Researcher: The target is a rubrerythrin diiron-binding domain-containing protein from unclassified Candidatus Omnitrophota, possibly just one domain of it.

Its sequence: MISKERLLAGLNESIYIEEGMITLYANFAKALLKETRDIEEKTKDKIIKLLSGLYRDSTRHKESIESLIKDITKSAINEY

The starting binder, a nanobody: QVQLVETGGGLVQTGGSLRLSCKASGRTSDIYNVGWFRQAPGKERDFVAKILVLFGLTTYADSVKGRFTISRDNASNMVYLLMNNLKPEDTAVYYCAAGLDESFYLNGDKDMDYWGQGTQVTVSS

Predicted complex (target, then binder):
């Protein structure tokens, strides 16, 4: 069992991590646009597809955690 | 299902400017890129510009680089094509198109999934 406060702290840390990953994926996609040598356009598109999927996954994860934080914050339950 | 509606076409003199707008509606959360294509009479539909929605990356046909700017307003699902320093060879029907695929560097019309009705741009000398 863990306390409500410790559970919420862990969930907030997970949001921070997801936000960092979203920023990383976006920055990598922008850097790829500037790099023109040694990478075919078809390969760049494959990388963009991967980064897009990762960005969307992290966004979904963040949204799910935010919803859970709201539910836990409103609950009268203090042990999980 | 996505619907695209272009506005802003018209008649303009050489050297002039025009801004086209594309409004997306329907299942817009699945749209990954939005582009502009143009078709002059008797010619194939040619790529003009594209923006990748998620990362805001843009690419342009060589013939319009430095003159045209594509941009997007996330809040309104509007995509714009600002066309400066227009030339008679820019005369065409301009189409907005949306893709469900993250194919940013591949710019063929077969790479797009939804198309608008087109708006006429006429550049007079």
């Amino acid at each position: 069992m863990i306390s409500k406060e410790r559970l919420l702290a862990g969930l907030n840390e997970s949001i921070y991590i997801e936000e960092g990953m979203i920023t990383l994926y976006a920055n990598f996609a922008k850097a790829l646009l500037k790099e023109t040598r040694d990478i075919e356009e078809k390969t760049k598109d494959k990388i963009i597809k991967l980064l897009s999927g990762l960005y969307r996954d992290s966004t979904r994860h963040k949204e799910s955690i935010e919803s859970l934080i709201k539910d836990i914050t409103k609950s009268a339950i203090n042990e999980y | 299902q996505v619907q695209l509606v272009e506005t802003g076409g018209g008649l303009v003199q050489t050297g002039g400017s025009l801004r086209l707008s594309c409004k997306a509606s329907g299942r817009t959360s699945d749209i990954y890129n939005v582009g502009w294509f143009r078709q002059a009479p008797g010619k194939e539909r040619d790529f003009v510009a594209k923006i990748l929605v998620l990362f805001g990356l843009t690419t342009y046909a060589d013939s319009v680089k430095g003159r045209f700017t594509i941009s997007r307003d996330n809040a309104s699902n509007m995509v714009y094509l600002l066309m400066n320093n227009l030339k008679p060879e820019d005369t065409a029907v301009y189409y907005c198109a949306a893709g469900l695929d993250e194919s940013f560097y591949l710019n063929g019309d077969k790479d797009m999934d939804y198309w608008g009705q087109g708006t006429q741009v006429t550049v007079s000398s």

Where is the site?

Modeller: On a helical surface, between target residues Y25 and R56, facing the nanobody's CDR loops. Numbering is sequential along each chain, not by antibody convention. All structures and binding changes here are computed, not measured in the lab.

Researcher: The first round changes the binder's Y to F at position 32, F to I at position 55 and Y to S at position 105. Is predicted binding worse than for the starting design, our running best?

Modeller: Yes, worse, and the variant cannot be placed reliably. Originally, Y32 touches target R56, F55 rests against target A26, A29, L51, S52 and Y55, and Y105 against target L33, E41, K44 and D45. Losing two well-connected rings may be the cost.

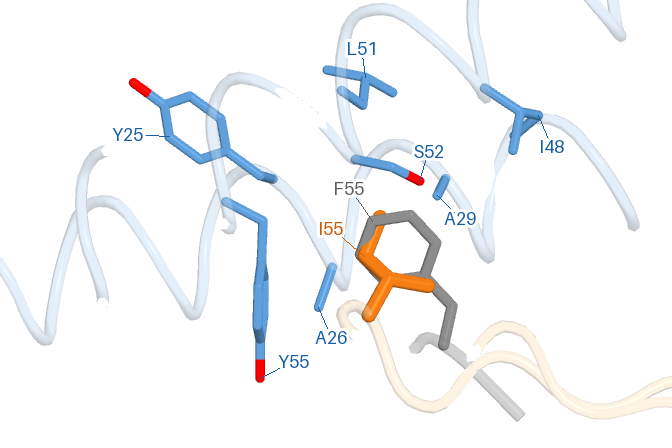
F to I at position 55 near target A26, A29 and Y55, with the old side chain gray, the new orange and target residues blue. Throughout, dashed lines are the polar contacts of just the one model drawn; the text goes by what most predictions agree on, which may be fewer bonds.

Researcher: Do E to D at position 102 and Y to F at position 105 enhance predicted affinity?

Modeller: Yes, and both carry forward. In CDR3, the shorter D102 keeps the salt bridge to target R56. F105 retains tyrosine's contacts, including a backbone hydrogen bond to target D45, and adds target L32 and I48. Without the hydroxyl, the ring plausibly suits those greasy neighbours better.

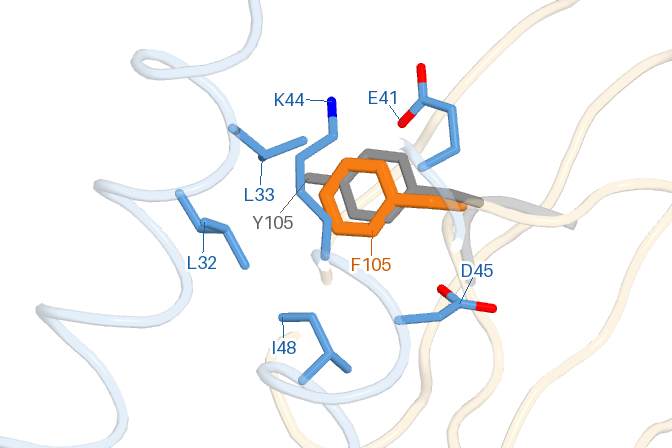
Y to F at position 105, with target L32, L33, D45 and I48.

Researcher: How do L to S at position 52, L to W at position 57 and S to N at position 103 alter the modelled interaction?

Modeller: It is greatly diminished, with no dependable placement. In CDR2, L52 had grazed target I48, and L57 lay against target A29, K30 and L33, where tryptophan may be too bulky. S103 had hydrogen-bonded to target K49.

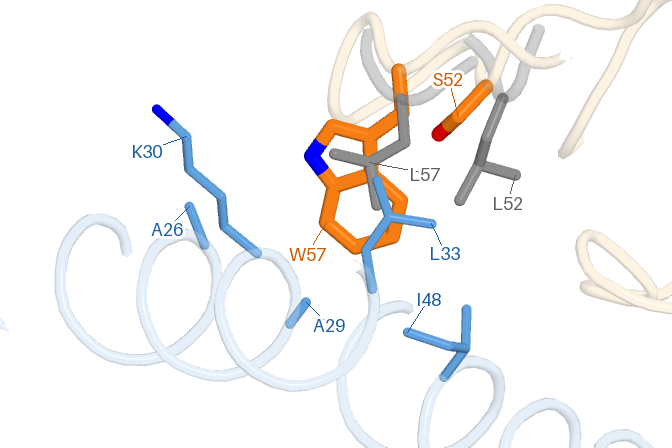
L to W at position 57 and L to S at position 52, with target A29, L33 and I48.

Researcher: Do L to F at position 54 and D to P at position 102 favour or disfavour predicted binding?

Modeller: Neither, so the running best stays. F54 loses target S52 but gains a backbone hydrogen bond to target Y55. Proline gives up the salt bridge to target R56, while the binder's D30 forms one and its Y32 adds a hydrogen bond there, perhaps compensating.

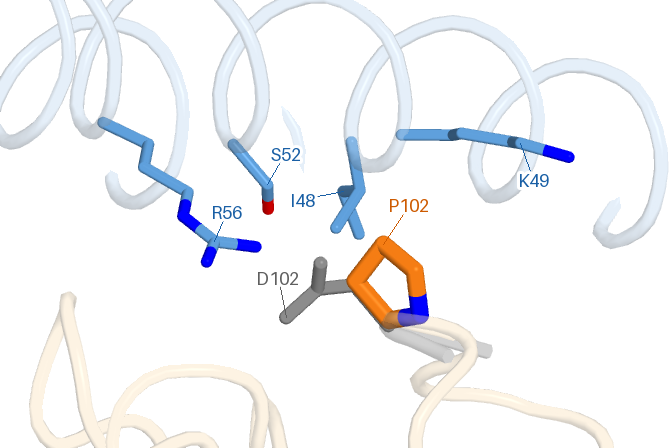
D to P at position 102, with target K49, S52 and R56.

Researcher: With Y to E at position 32, L to V at position 57 and L to Y at position 106, is the predicted binder stronger or weaker?

Modeller: Much weaker, and its pose is uncertain. Valine may fall short of L57's patch around target A29. The edits also replace Y32, beside target R56, and L106, whose backbone bonded to target D45, so the cause is unresolved.

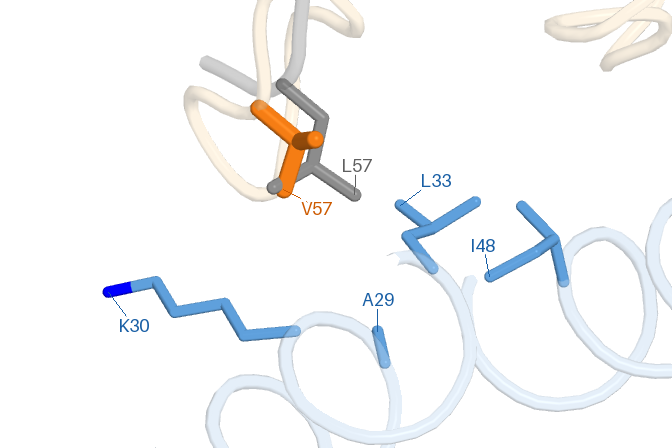
L to V at position 57, with target A29, K30 and L33.

Researcher: Next come D to E at position 101, S to I at position 103 and F to I at position 104. Is predicted binding worse?

Modeller: No, it's better, and all three are kept. E101 preserves the salt bridge to target K49 and also lies against it. I103 trades a hydrogen bond to K49 for contact with target D45. I104 shifts from target L33 to I48, keeping its backbone bond to D45. Closer nonpolar packing may explain the gain.

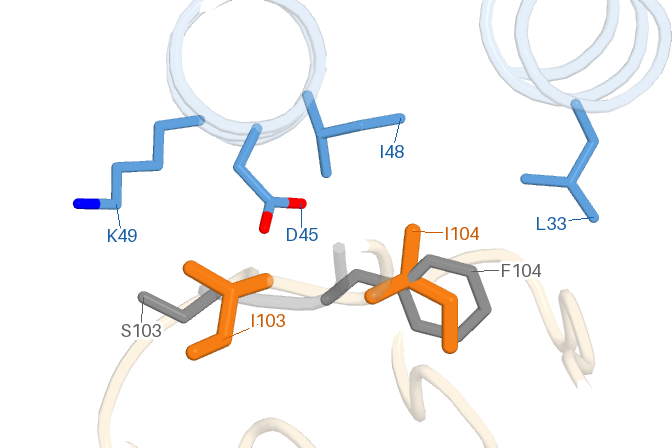
F to I at position 104 and S to I at position 103, with target D45, I48 and K49.

Researcher: Is expected affinity enhanced by L to T at position 54, D to H at position 102 and L to Y at position 106?

Modeller: No, it is sharply diminished, with no trustworthy pose. L54 had touched target S52, Y55 and R56, and L106 target E41, K42 and D45. Histidine cannot replace D102's negative charge beside R56, though the earlier proline variant managed without it.

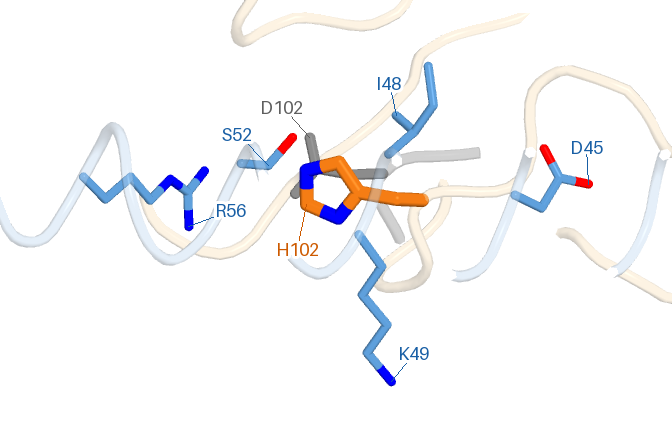
D to H at position 102, with target K49, S52 and R56.

Researcher: State how L to Y at position 54 and L to V at position 106 alter the predicted interaction.

Modeller: It weakens greatly. Y54 loses target S52, V106 keeps only its backbone bond at target D45 while still touching E41 and K42, and the binder's I104 leaves target I48. These modest losses don't fully explain the drop.

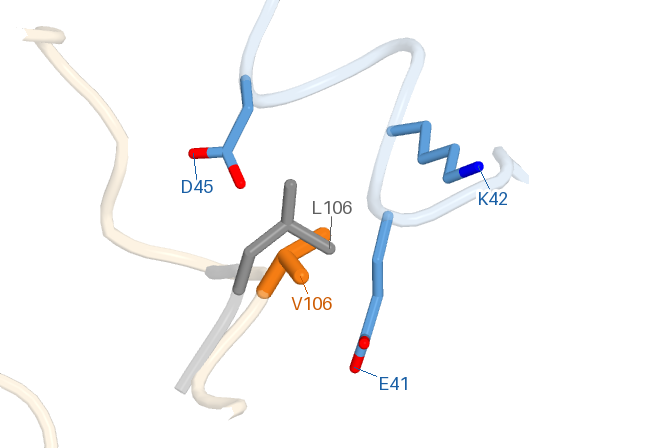
L to V at position 106, with target E41, K42 and D45.

Researcher: Comment on I to V at position 31, L to I at position 54 and G to D at position 56.

Modeller: Together they favour predicted binding and join the running best. I54 meets target S52, Y55 and R56 just as leucine did, and binder positions 31 and 56 have no stable contact before or after. The contacts leave this gain unexplained.

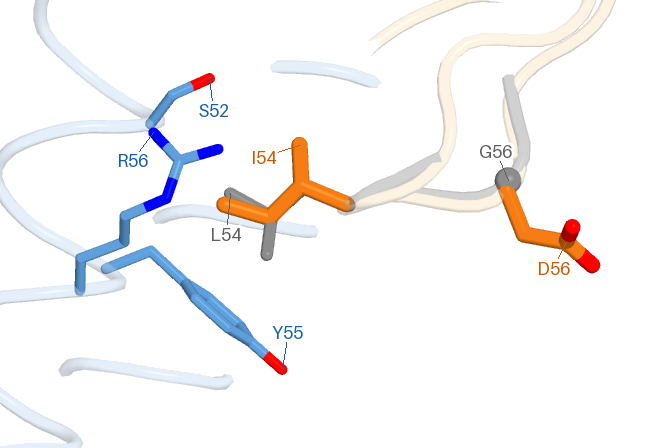
L to I at position 54 and G to D at position 56, with target S52, Y55 and R56.

Researcher: Stronger or weaker, with Y to F at position 32, F to Y at position 105 and L to F at position 106?

Modeller: Far weaker, by prediction. F32 still touches target R56, but Y105 loses target L32 and I48, again suggesting that the hydroxyl fits poorly. F106 drops its packing against target E41 and D45, and the binder's E101 loses its salt bridge to target K49.

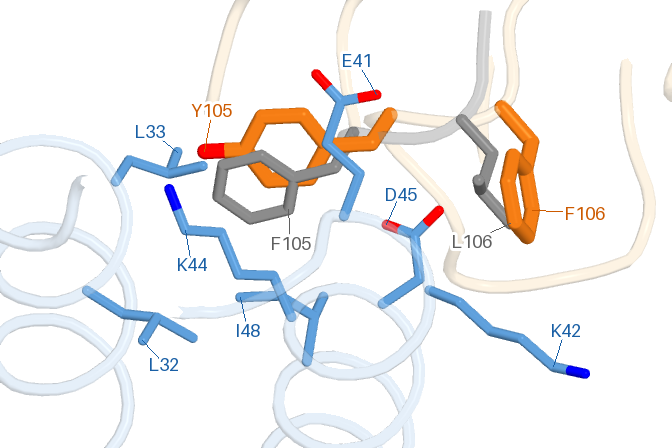
F to Y at position 105 and L to F at position 106, with target L32, K42 and I48.

Researcher: Is a variant with Y to F at position 32 and F to A at position 105 expected to bind worse?

Modeller: Yes, far worse. F32 keeps target R56, but A105 holds only target D45, abandoning L32, L33, E41, K44 and I48. The binder's E101 also lies less closely against target K49. A methyl group probably cannot fill the ring's space.

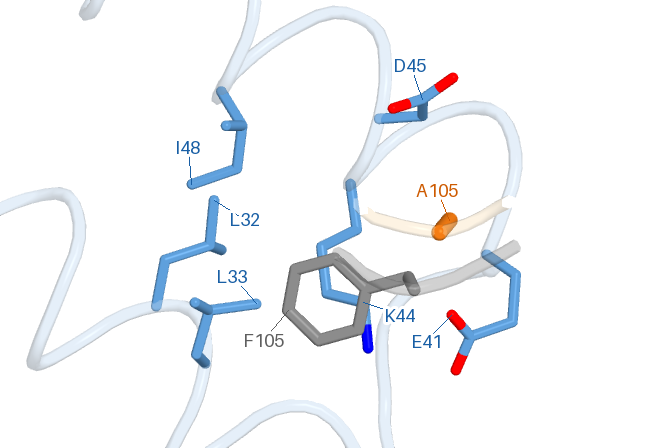
F to A at position 105, with target L32, L33, D45 and I48.

Researcher: Do Y to G at position 32, V to L at position 34 and N to L at position 107 enhance modelled affinity?

Modeller: Yes, and they carry forward, though the contacts don't show why. G32 in CDR1 gives up target R56, binder positions 34 and 107 still make no lasting contact, and the binder's E101 and D102 lose packing against target K49. The tyrosine appears dispensable here.

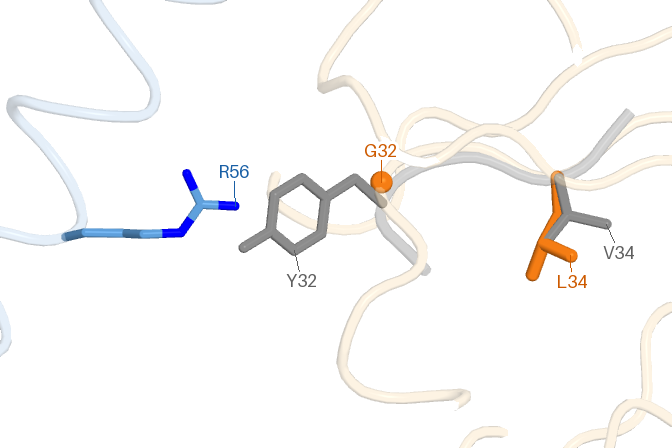
Y to G at position 32 and V to L at position 34, with target R56.

Researcher: How do I to S at position 103 and F to P at position 105 alter the predicted interaction?

Modeller: It is much diminished, and the binder shifts. S103 loses isoleucine's contacts with target D45 and K49, and P105 merely brushes them, without the backbone bond to D45. The binder's E101 swaps target K49 for R56. Proline lacks both a ring that reaches far and a backbone NH, which may unseat the loop.

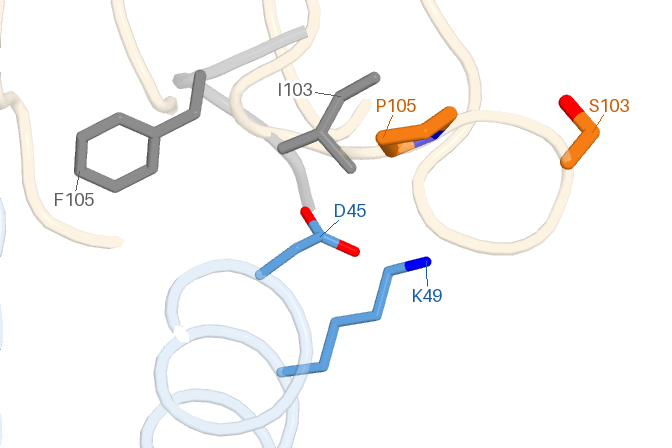
F to P at position 105 and I to S at position 103, with target D45 and K49 and the old binder laid onto the new pose.

Researcher: Do L to N at position 52, F to L at position 55 and L to P at position 57 favour predicted binding?

Modeller: They strongly disfavour it, leaving no credible placement. L52 had met target I48, F55 the patch from target Y25 to Y55, and L57 target A29 and K30. Smaller or polar replacements probably cover this largely nonpolar surface poorly.

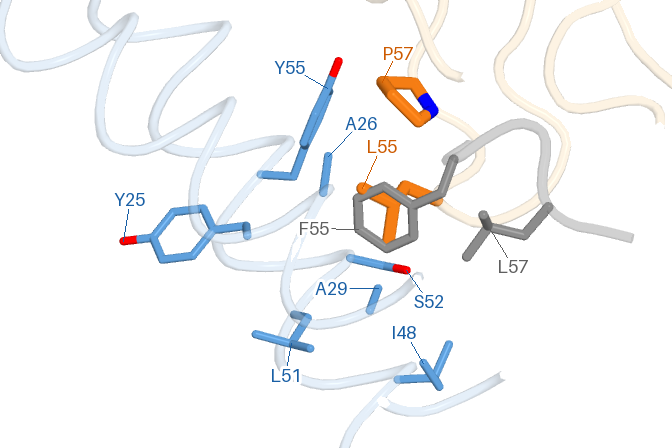
F to L at position 55 and L to P at position 57, with target Y25, A29 and Y55.

Researcher: Do F to Y at position 55, E to G at position 101 and I to P at position 104 make a stronger or weaker predicted binder?

Modeller: A much weaker one, with no settled pose. Tyrosine adds a hydroxyl to the ring beside target L51, glycine removes the charge paired with target K49, and proline may disturb the backbone bond to target D45. Any could contribute.

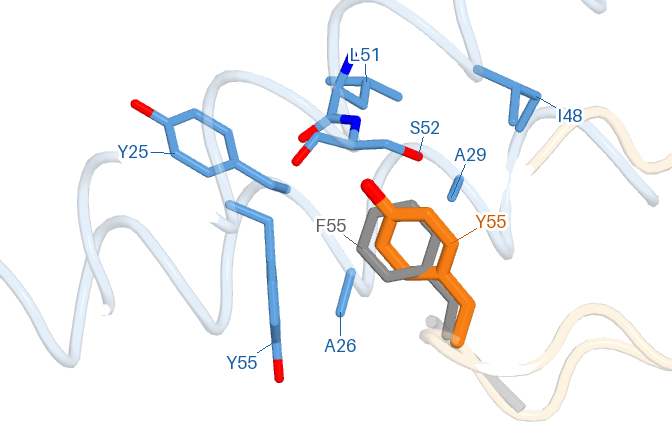
F to Y at position 55, laid onto the earlier design's pose, with target A26, L51 and Y55.

Researcher: Is predicted binding worse with F to N at position 55, D to Q at position 102 and L to N at position 106?

Modeller: Yes, far worse, and the docking is unreliable. Polar amides replace F55's broad ring, D102's charge facing target R56, and L106's nonpolar chain against target E41 and D45, plausibly loosening both loops.

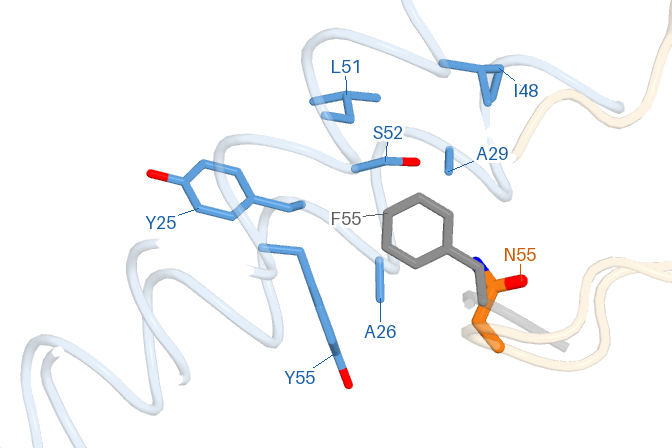
F to N at position 55, laid onto the earlier design's pose, with target A26, L51 and Y55.

Researcher: Do F to E at position 55, L to V at position 57 and I to T at position 103 enhance expected affinity?

Modeller: No, it falls steeply, with no convincing pose. Glutamate would put a charge in F55's mostly nonpolar patch, while valine and threonine shorten the side chains that reached target A29 and K30, and D45 and K49, respectively.

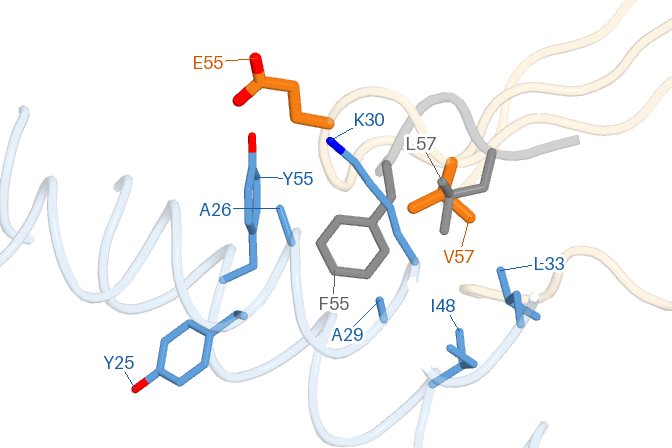
F to E at position 55 and L to V at position 57, with target A29, K30 and Y55.

Researcher: Which design is best overall?

Modeller: The one from round twelve, which also carries the edits of rounds two, six and nine. It is predicted to bind far better than the start, with a confidently modelled interface.

Its sequence: QVQLVETGGGLVQTGGSLRLSCKASGRTSDVGNLGWFRQAPGKERDFVAKILVIFDLTTYADSVKGRFTISRDNASNMVYLLMNNLKPEDTAVYYCAAGLEDIIFLLGDKDMDYWGQGTQVTVSS

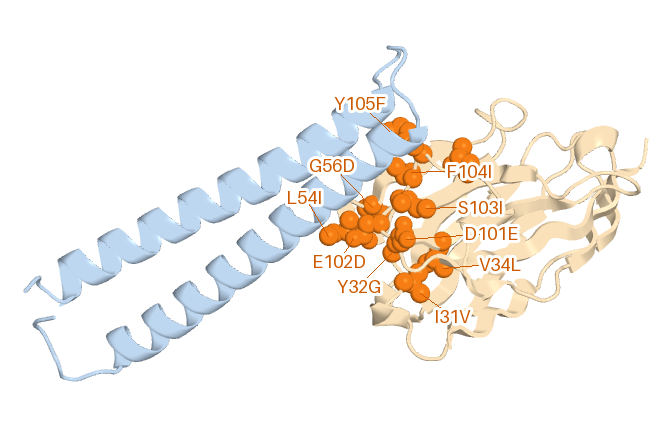
The whole final complex, target pale blue and binder pale orange, with side chains that differ from the start as orange spheres.

Researcher: What does this target want from a binder?

Modeller: The predictions favour two phenylalanines: binder F55 against target Y25, A26, A29, L51 and Y55, and F105 against target L32, L33 and I48. Around them they favour aliphatic side chains: leucine at binder positions 52, 57 and 106, and isoleucine at 54, 103 and 104. The backbone of 104 to 106 hydrogen-bonds to target D45, while acidic E101 and D102 pair with target K49 and R56, though the latter bridge seems replaceable.

They argue against shrinking either ring or making it polar, replacing L57 or L106, and putting proline at 104 or 105. Every round combines edits, however, so each single-position preference remains an inference.